A binder to this site on a bacterial archease domain-containing protein must cover a surface of mixed chemistry, where phenylalanines, leucines and a cysteine lie among glutamates and arginines. Burying the nonpolar groups also takes water from their charged neighbours, which then need new partners. The structures described here, like every verdict on binding, come from computation rather than measurement.

The target sequence is: MNRHRQIEHTADLGLEIWGDSRSELFAQAACALREVIVAEAPVNPRETQEIEVSGSDDAELLVAWLSELLFLFECRGFLPSECKLEFGENCLRAQVKGEPFDPQRHPLEREIKAITHHQVLVEEKDGQWHARVYVDI

The starting binder, a nanobody numbered sequentially along its chain, is: QGQLVESGGGLVQPGGSLRLSCADAGDESFLLYMAWYRQAPGKERELVARITIAGWTRYADFVKGRFTISRDNAKSTLYLQMNSLKPEDTAMYYCARPDPSDSRSFYWGQGTRVTVSA

Modelled complex:
Amino acid sequence: MNRHRQIEHTADLGLEIWGDSRSELFAQAACALREVIVAEAPVNPRETQEIEVSGSDDAELLVAWLSELLFLFECRGFLPSECKLEFGENCLRAQVKGEPFDPQRHPLEREIKAITHHQVLVEEKDGQWHARVYVDI
Amino acid sequence: QGQLVESGGGLVQPGGSLRLSCADAGDESFLLYMAWYRQAPGKERELVARITIAGWTRYADFVKGRFTISRDNAKSTLYLQMNSLKPEDTAMYYCARPDPSDSRSFYWGQGTRVTVSA
Repeated sequence: MNRHRQIEHTADLGLEIWGDSRSELFAQAACALREVIVAEAPVNPRETQEIEVSGSDDAELLVAWLSELLFLFECRGFLPSECKLEFGENCLRAQVKGEPFDPQRHPLEREIKAITHHQVLVEEKDGQWHARVYVDI
Repeated sequence: QGQLVESGGGLVQPGGSLRLSCADAGDESFLLYMAWYRQAPGKERELVARITIAGWTRYADFVKGRFTISRDNAKSTLYLQMNSLKPEDTAMYYCARPDPSDSRSFYWGQGTRVTVSA
């Protein structure tokens, strides 16, 4: 008689993102990431960070993009508010405006441990963009 | 501009404890990401533990449960409490923080030596 079973363990959080363009999709993804980390609160465009990431397709670019934003938060407390994105061959360049995290204004919600490649999806149909990405919490 | 100074290393028997400290002599903010790394002879430097600006901690798999990272912002000091030390923990231990002007660069201390004699 078997005395064992698998228990589904959800250490991951799924993000679904939509946009009317590739740039909007990635900007909305940044917003979704921020909202996992901090509660909904105004983030002022006081500073600019320059970001460049590489990826062979949009799924790899998305993971790289979110991973860099997570790194900036972990290391500098940077919270994004506005993004201007440019896509090249196998790369994404962005000017991201935002500000340092302030515990009085930006209540912490969750730690994100990593952006995963698990079942990452970026697709486009008739100019409508959709993505799904899982983060490890 | 600060300089990171580690202390608290030494020779200890297996199963012993040490507490490492890291101070920033430049009186810069300790609200940033801080980490402990180690490097054994002939090996690459590897992460031991880190604490984020939000105060969240993570540990390398080999260290979880034995070591504790903490930070006292009032004293501008980072700590690593090391318990149940093993000979494989013998290494130079470094504290590190990101360069606030360049997220890809780290400021490193000179390190403190930990020797766990078999």

Initially, the binder's CDR1 and CDR3 loops meet the target helix spanning Phe71 to Arg76, while CDR2 reaches from that helix to the target loop around Leu108.

The first design, Trp56Phe/Arg58Lys, is evaluated against this starting lead, and the computed call is unfavorable. In CDR2, Trp56 originally lies against target Ile37, Phe73, Leu108, Arg110 and Glu111, and Arg58 against target Lys113. The variant has no reliable placement, so its contacts are unknown. A smaller ring may cover this broad patch poorly, although either swap could be responsible.

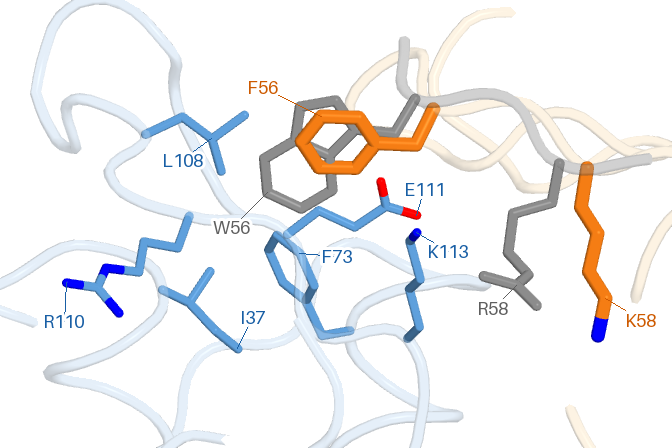
Trp56Phe/Arg58Lys is shown with old side chains in gray, new ones in orange, and target Ile37, Phe73, Leu108, Arg110, Glu111 and Lys113 in blue. The close-ups each come from a single predicted structure, whose polar contacts are dashed; the discussion ignores those that don't recur across predictions.

With Tyr33Met/Trp56His, predicted binding goes down. CDR1 loses the ring that rests on target Glu74 and Cys75, while CDR2 trades its indole for a smaller, more polar imidazole. No dependable complex emerges to separate these effects, and the starting design remains the current lead.

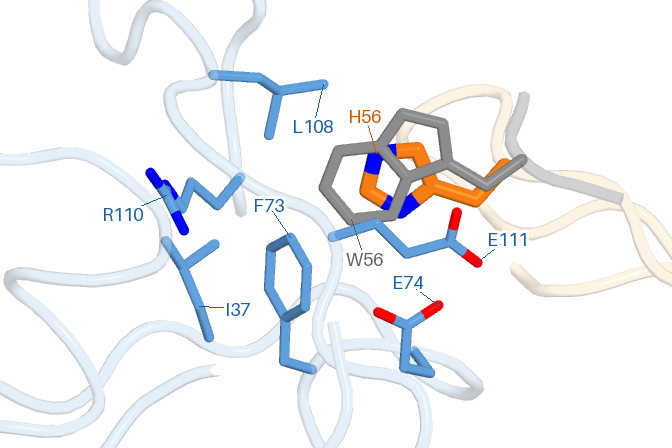
Trp56His appears among target Ile37, Phe73, Glu74, Leu108, Arg110 and Glu111.

The model says Pro100Asp/Ser103Tyr strengthens the interface. In CDR3, Asp100 keeps the proline's backbone hydrogen bond to target Arg76. Whereas Ser103 touches only target Phe71, Tyr103 extends along Glu68, Phe71, Leu72, Cys75 and Arg76 of the helix and hydrogen-bonds to Glu68. This wider coverage plausibly outweighs two losses, the salt bridge from Arg50 to target Glu111 and the contact from Arg58 to target Lys113, though neither swap is tested alone. Both are carried forward.

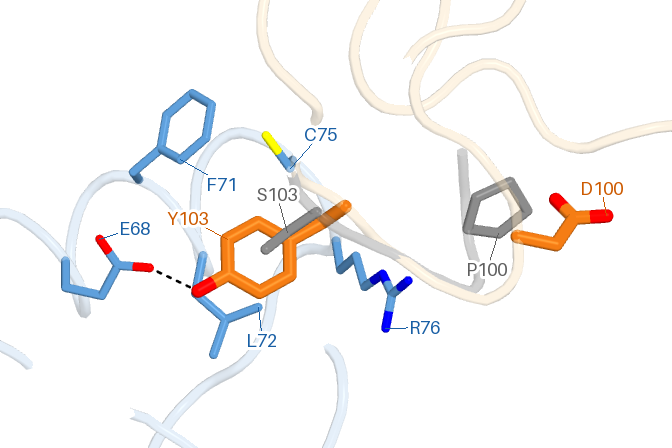
Pro100Asp/Ser103Tyr is drawn with target Glu68, Phe71, Leu72, Cys75 and Arg76.

What Thr52Arg/Ser101Tyr does to predicted binding is weaken it greatly. Thr52 in CDR2 sits against target Glu74, and Ser101 in CDR3 only grazes target Arg76. An arginine might complement the glutamate's charge, but both replacements add considerable bulk. Crowding remains a conjecture, since the variant cannot be placed with confidence.

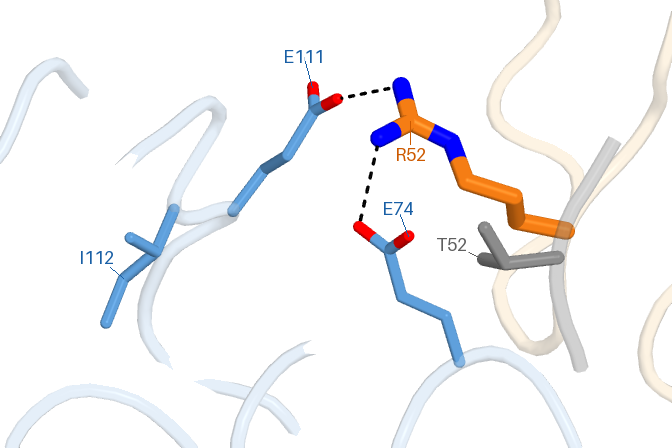
Thr52Arg is shown with target Glu74, Glu111 and Ile112.

For Ala54Gly/Tyr103Pro, the computed call is strongly unfavorable. Glycine removes the CDR2 methyl group that lies by target Phe73 and Leu108, while proline gives up the tyrosine's reach along the helix and its hydrogen bond to target Glu68. Reduced packing in both loops is a likely cause, with no trustworthy structure to confirm it.

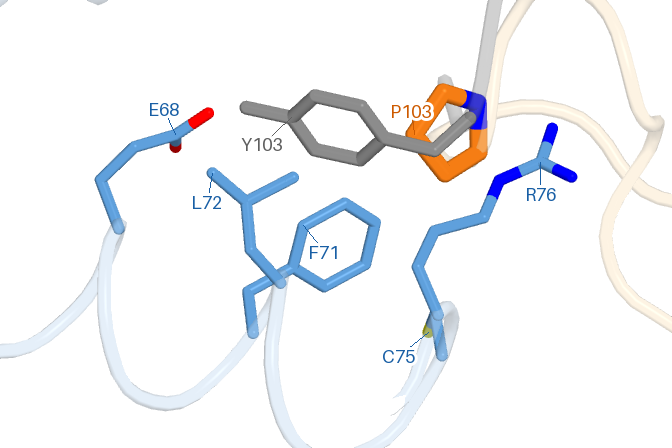
Tyr103Pro appears beside target Glu68, Phe71, Leu72, Cys75 and Arg76.

With Pro98Leu/Tyr103Leu, modelled binding stays about where it is. In CDR3, Leu98 touches target Cys75 as the proline does, and Leu103 retains target Phe71, Cys75 and Arg76 while releasing Glu68 and Leu72. Binder Ile53 gains target Arg76, Trp56 leaves target Arg110, and Arg104 loses its salt bridge to target Glu68. Nonpolar coverage of the helix may therefore matter more than the bonds to Glu68. The current lead is retained.

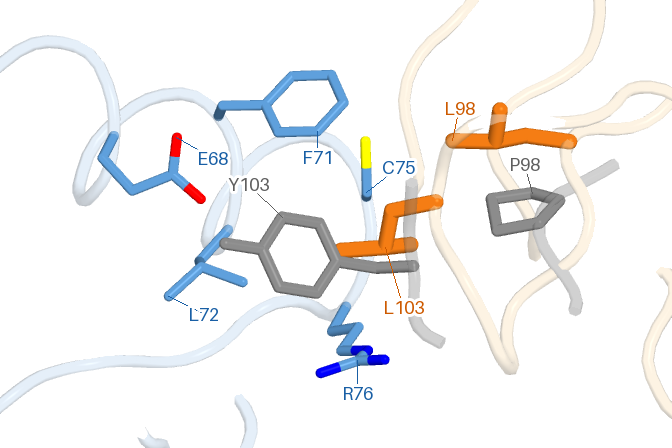
Pro98Leu/Tyr103Leu is drawn with target Glu68, Phe71, Leu72, Cys75 and Arg76.

According to the model, Tyr33Lys/Asp100Gln severely weakens the interface. In the current lead, Tyr33 covers target Phe71, Glu74 and Cys75, and Asp100 makes the backbone hydrogen bond to target Arg76. That bond has already survived one change of side chain, so suspicion falls more on burying lysine's charge, but the variant's arrangement is uncertain.

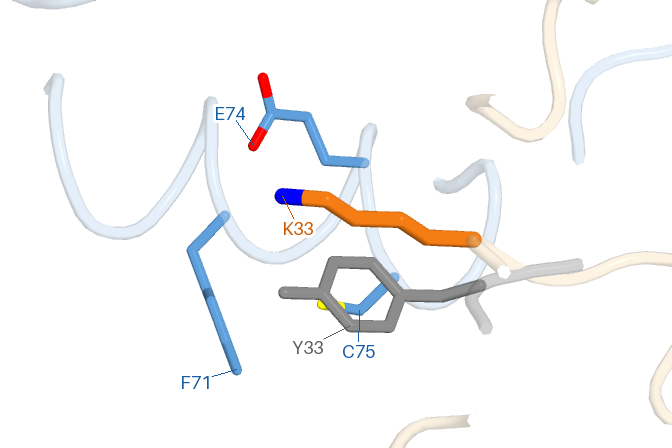
Tyr33Lys is shown with target Phe71, Glu74 and Cys75.

The predicted effect of Leu32Tyr/Tyr33Leu is to strengthen binding greatly. In CDR1, position 32 only brushes target Cys75 before and after. Leu33 covers less of the helix than the tyrosine, but keeps Cys75 and forms a hydrogen bond with it, backbone to backbone. Meanwhile Ile53 loses its backbone bond to target Glu74 and its contact with target Gly77, and Trp56 leaves target Arg110. The smaller side chain may let the main chains approach, though Tyr32 could also contribute. This design becomes the current lead.

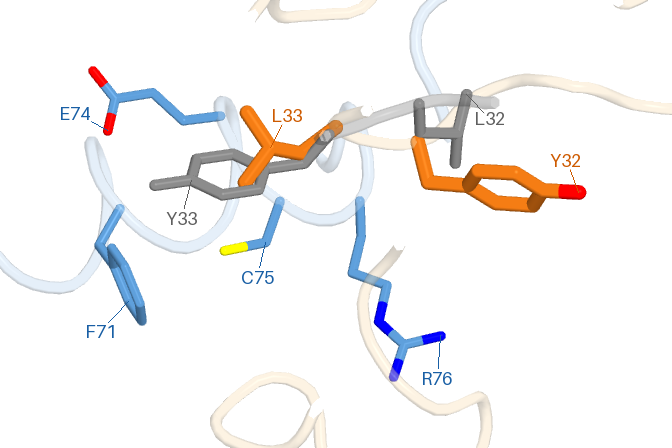
Leu32Tyr/Tyr33Leu appears with target Phe71, Glu74, Cys75 and Arg76.

Leu33Tyr/Pro98Met is evaluated next, and the prediction is strongly unfavorable. The restored tyrosine meets target Glu74 and Cys75 without the backbone bond, and Met98 adds target Phe71 to its contact with Cys75. Ile53 regains its backbone bond to target Glu74, but Asp99 in CDR3 loses one to target Arg76. Extra side-chain packing seems a poor substitute for the current lead's backbone fit.

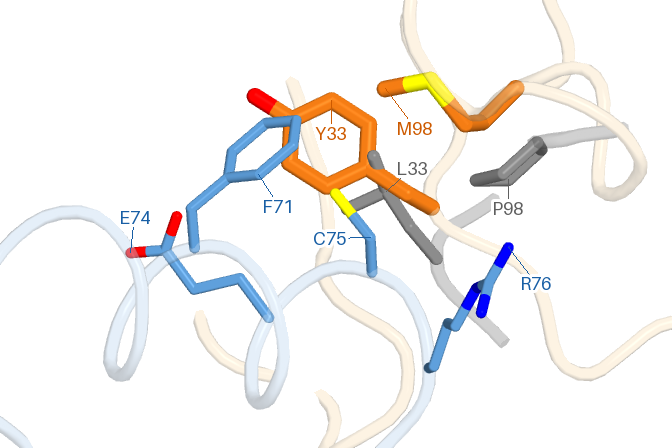
Leu33Tyr/Pro98Met is drawn with target Phe71, Glu74, Cys75 and Arg76.

With Tyr32Ser/Arg104Leu, expected binding drops sharply. Ser32 skims target Cys75 as the tyrosine does, whereas Leu104 keeps neither the arginine's salt bridge to target Glu68 nor its contact with target Phe71. Tyr103 shifts its hydrogen bond from target Glu68 to Arg76, and Asp99 loses its bond to that arginine. Because losing the Glu68 bonds was tolerated earlier, they are an incomplete explanation, and Tyr32 may matter in ways the contacts do not reveal.

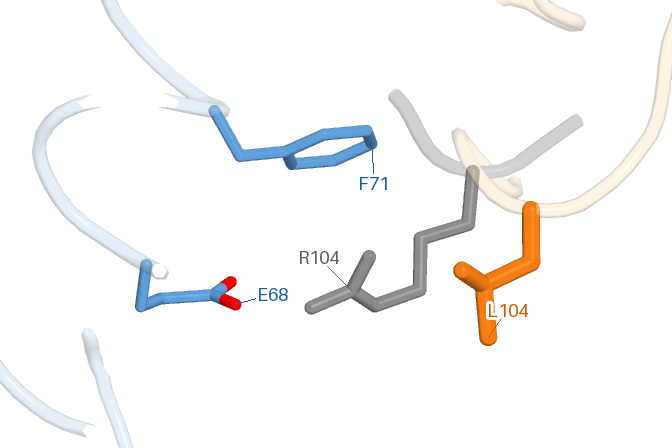
Arg104Leu is shown with target Glu68 and Phe71.

The model says Tyr32Phe/Leu33Lys weakens the interface greatly. The first swap merely removes a hydroxyl from a residue that scarcely reaches the target, while the second puts a charge where leucine fits against target Cys75. No credible complex results, as with the earlier Lys33, which suggests that lysine suits this position poorly despite the nearby target Glu74.

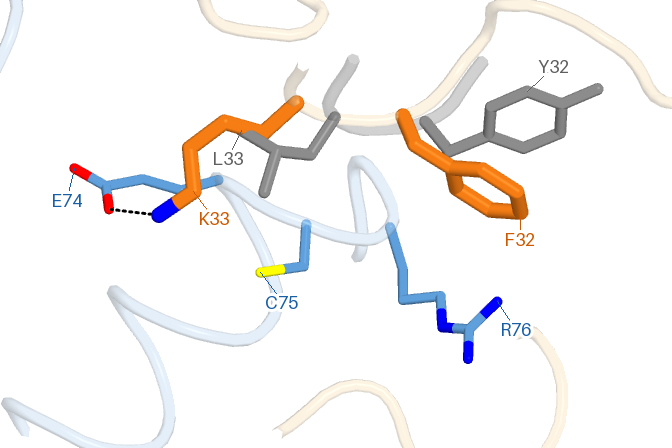
Tyr32Phe/Leu33Lys appears beside target Glu74, Cys75 and Arg76.

What Trp56Tyr/Tyr103Pro does to computed binding is weaken it. Tyr56 keeps target Glu111 but loses the tryptophan's nonpolar partners, Ile37 and Phe73. Pro103 holds target Phe71 and Arg76 while giving up Leu72, Cys75 and the hydrogen bond to Glu68, and Asp99 again loses its bond to target Arg76. Thinner coverage by both loops probably accounts for the decline.

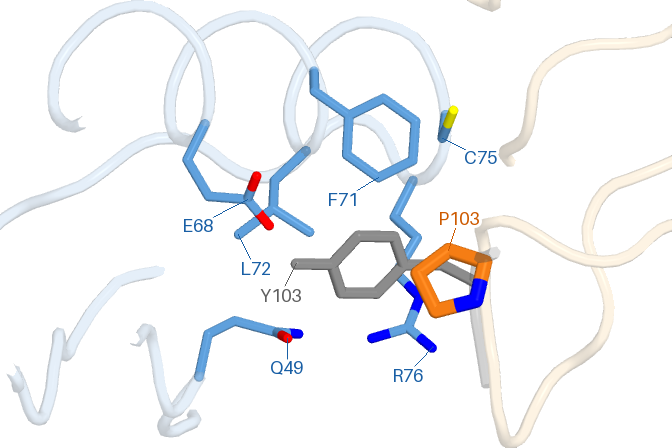
Tyr103Pro is drawn with target Gln49, Glu68, Phe71, Leu72, Cys75 and Arg76.

Ala54Gly/Trp56Phe receives a strongly unfavorable computed call. Where Ala54 nestles against target Phe73 and Leu108, glycine makes only glancing contact with target Leu108 and Glu111. Phe56 leaves target Ile37 and Phe73 and lies against Glu111 and Lys113. Both positions thus lose Phe73, suggesting that CDR2 depends on this hydrophobic patch.

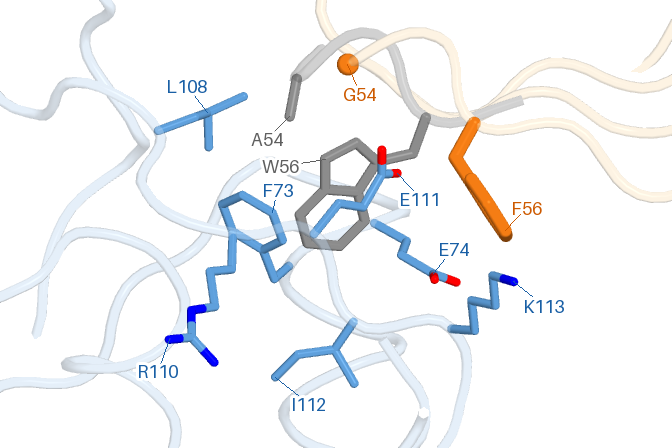
Ala54Gly/Trp56Phe is shown with target residues including Phe73, Leu108, Glu111 and Lys113.

With Thr52His/Asp100Glu, predicted binding falls steeply. Glu100 preserves the backbone bond to target Arg76, and His52 adds target Phe73 to the threonine's contact with Glu74. However, Ala54 loses target Phe73, Trp56 exchanges target Ile37 for Leu108 and Arg110, and Leu33 loses its backbone bond to target Cys75. The bulkier histidine may displace its neighbours, a reading consistent with the earlier Arg52 design.

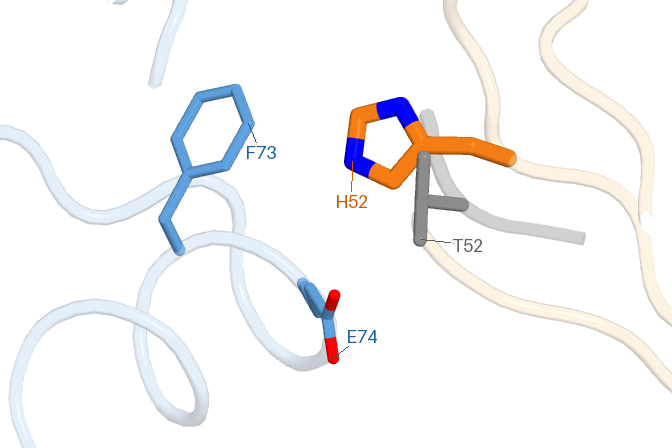
Thr52His appears with target Phe73 and Glu74.

In the model, Asp99Glu/Asp102Tyr leaves the interface much weaker. Both CDR3 aspartates lie near target Arg76, Asp99 making a backbone hydrogen bond and Asp102 only a marginal contact. Lengthening one and replacing the other's charge with a ring could reshape the loop or lessen its attraction to the arginine. Without a reliable complex, the cause stays open.

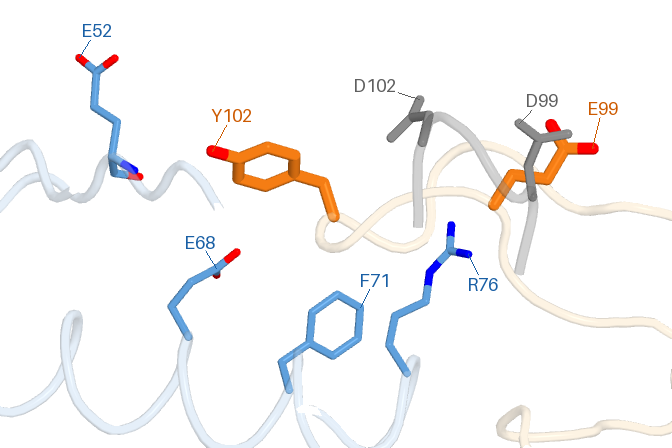
Asp99Glu/Asp102Tyr is laid onto the current lead's pose, with target Glu52, Glu68, Phe71 and Arg76.

The best design overall carries Leu32Tyr/Tyr33Leu/Pro100Asp/Ser103Tyr. It is predicted to bind far better than the start, with moderate confidence in the modelled interface.

Its sequence is: QGQLVESGGGLVQPGGSLRLSCADAGDESFLYLMAWYRQAPGKERELVARITIAGWTRYADFVKGRFTISRDNAKSTLYLQMNSLKPEDTAMYYCARPDDSDYRSFYWGQGTRVTVSA

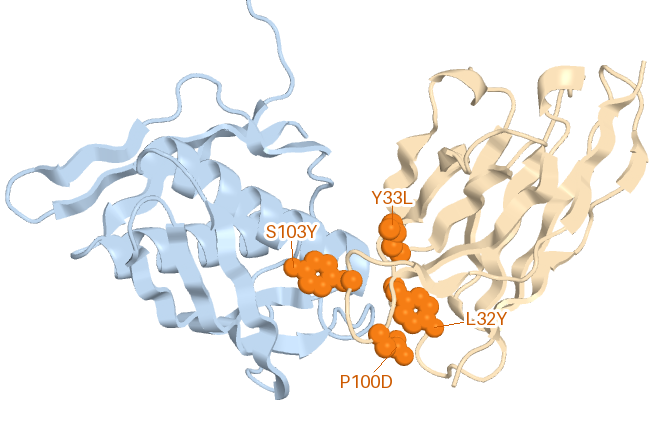
The whole final complex shows the target in pale blue and the binder in pale orange, with side chains that differ from the start as orange spheres.

The predictions favor a binder that grips the end of the target helix through backbone hydrogen bonds and covers the nonpolar surfaces on either side. Leucine at binder position 33 accompanies the bond to target Cys75, while Asp99 and Asp100 make those to target Arg76. In CDR2, the preferred arrangement is a compact threonine at 52, alanine at 54 and tryptophan at 56 over target Phe73, and Arg50 paired with target Glu74. Position 103 favors a large side chain along the helix, either tyrosine or apparently leucine, beside Arg104, which pairs with target Glu68. Tyr32 is worth retaining despite its slight contact.

Since the swaps come in pairs, individual preferences remain inferences. Within that limit, the predictions argue against lysine or a return to tyrosine at 33, bulk at 52, glycine at 54, smaller rings at 56, proline at 103, and changes that add side-chain contacts at the expense of the backbone bonds to target Cys75 and Arg76.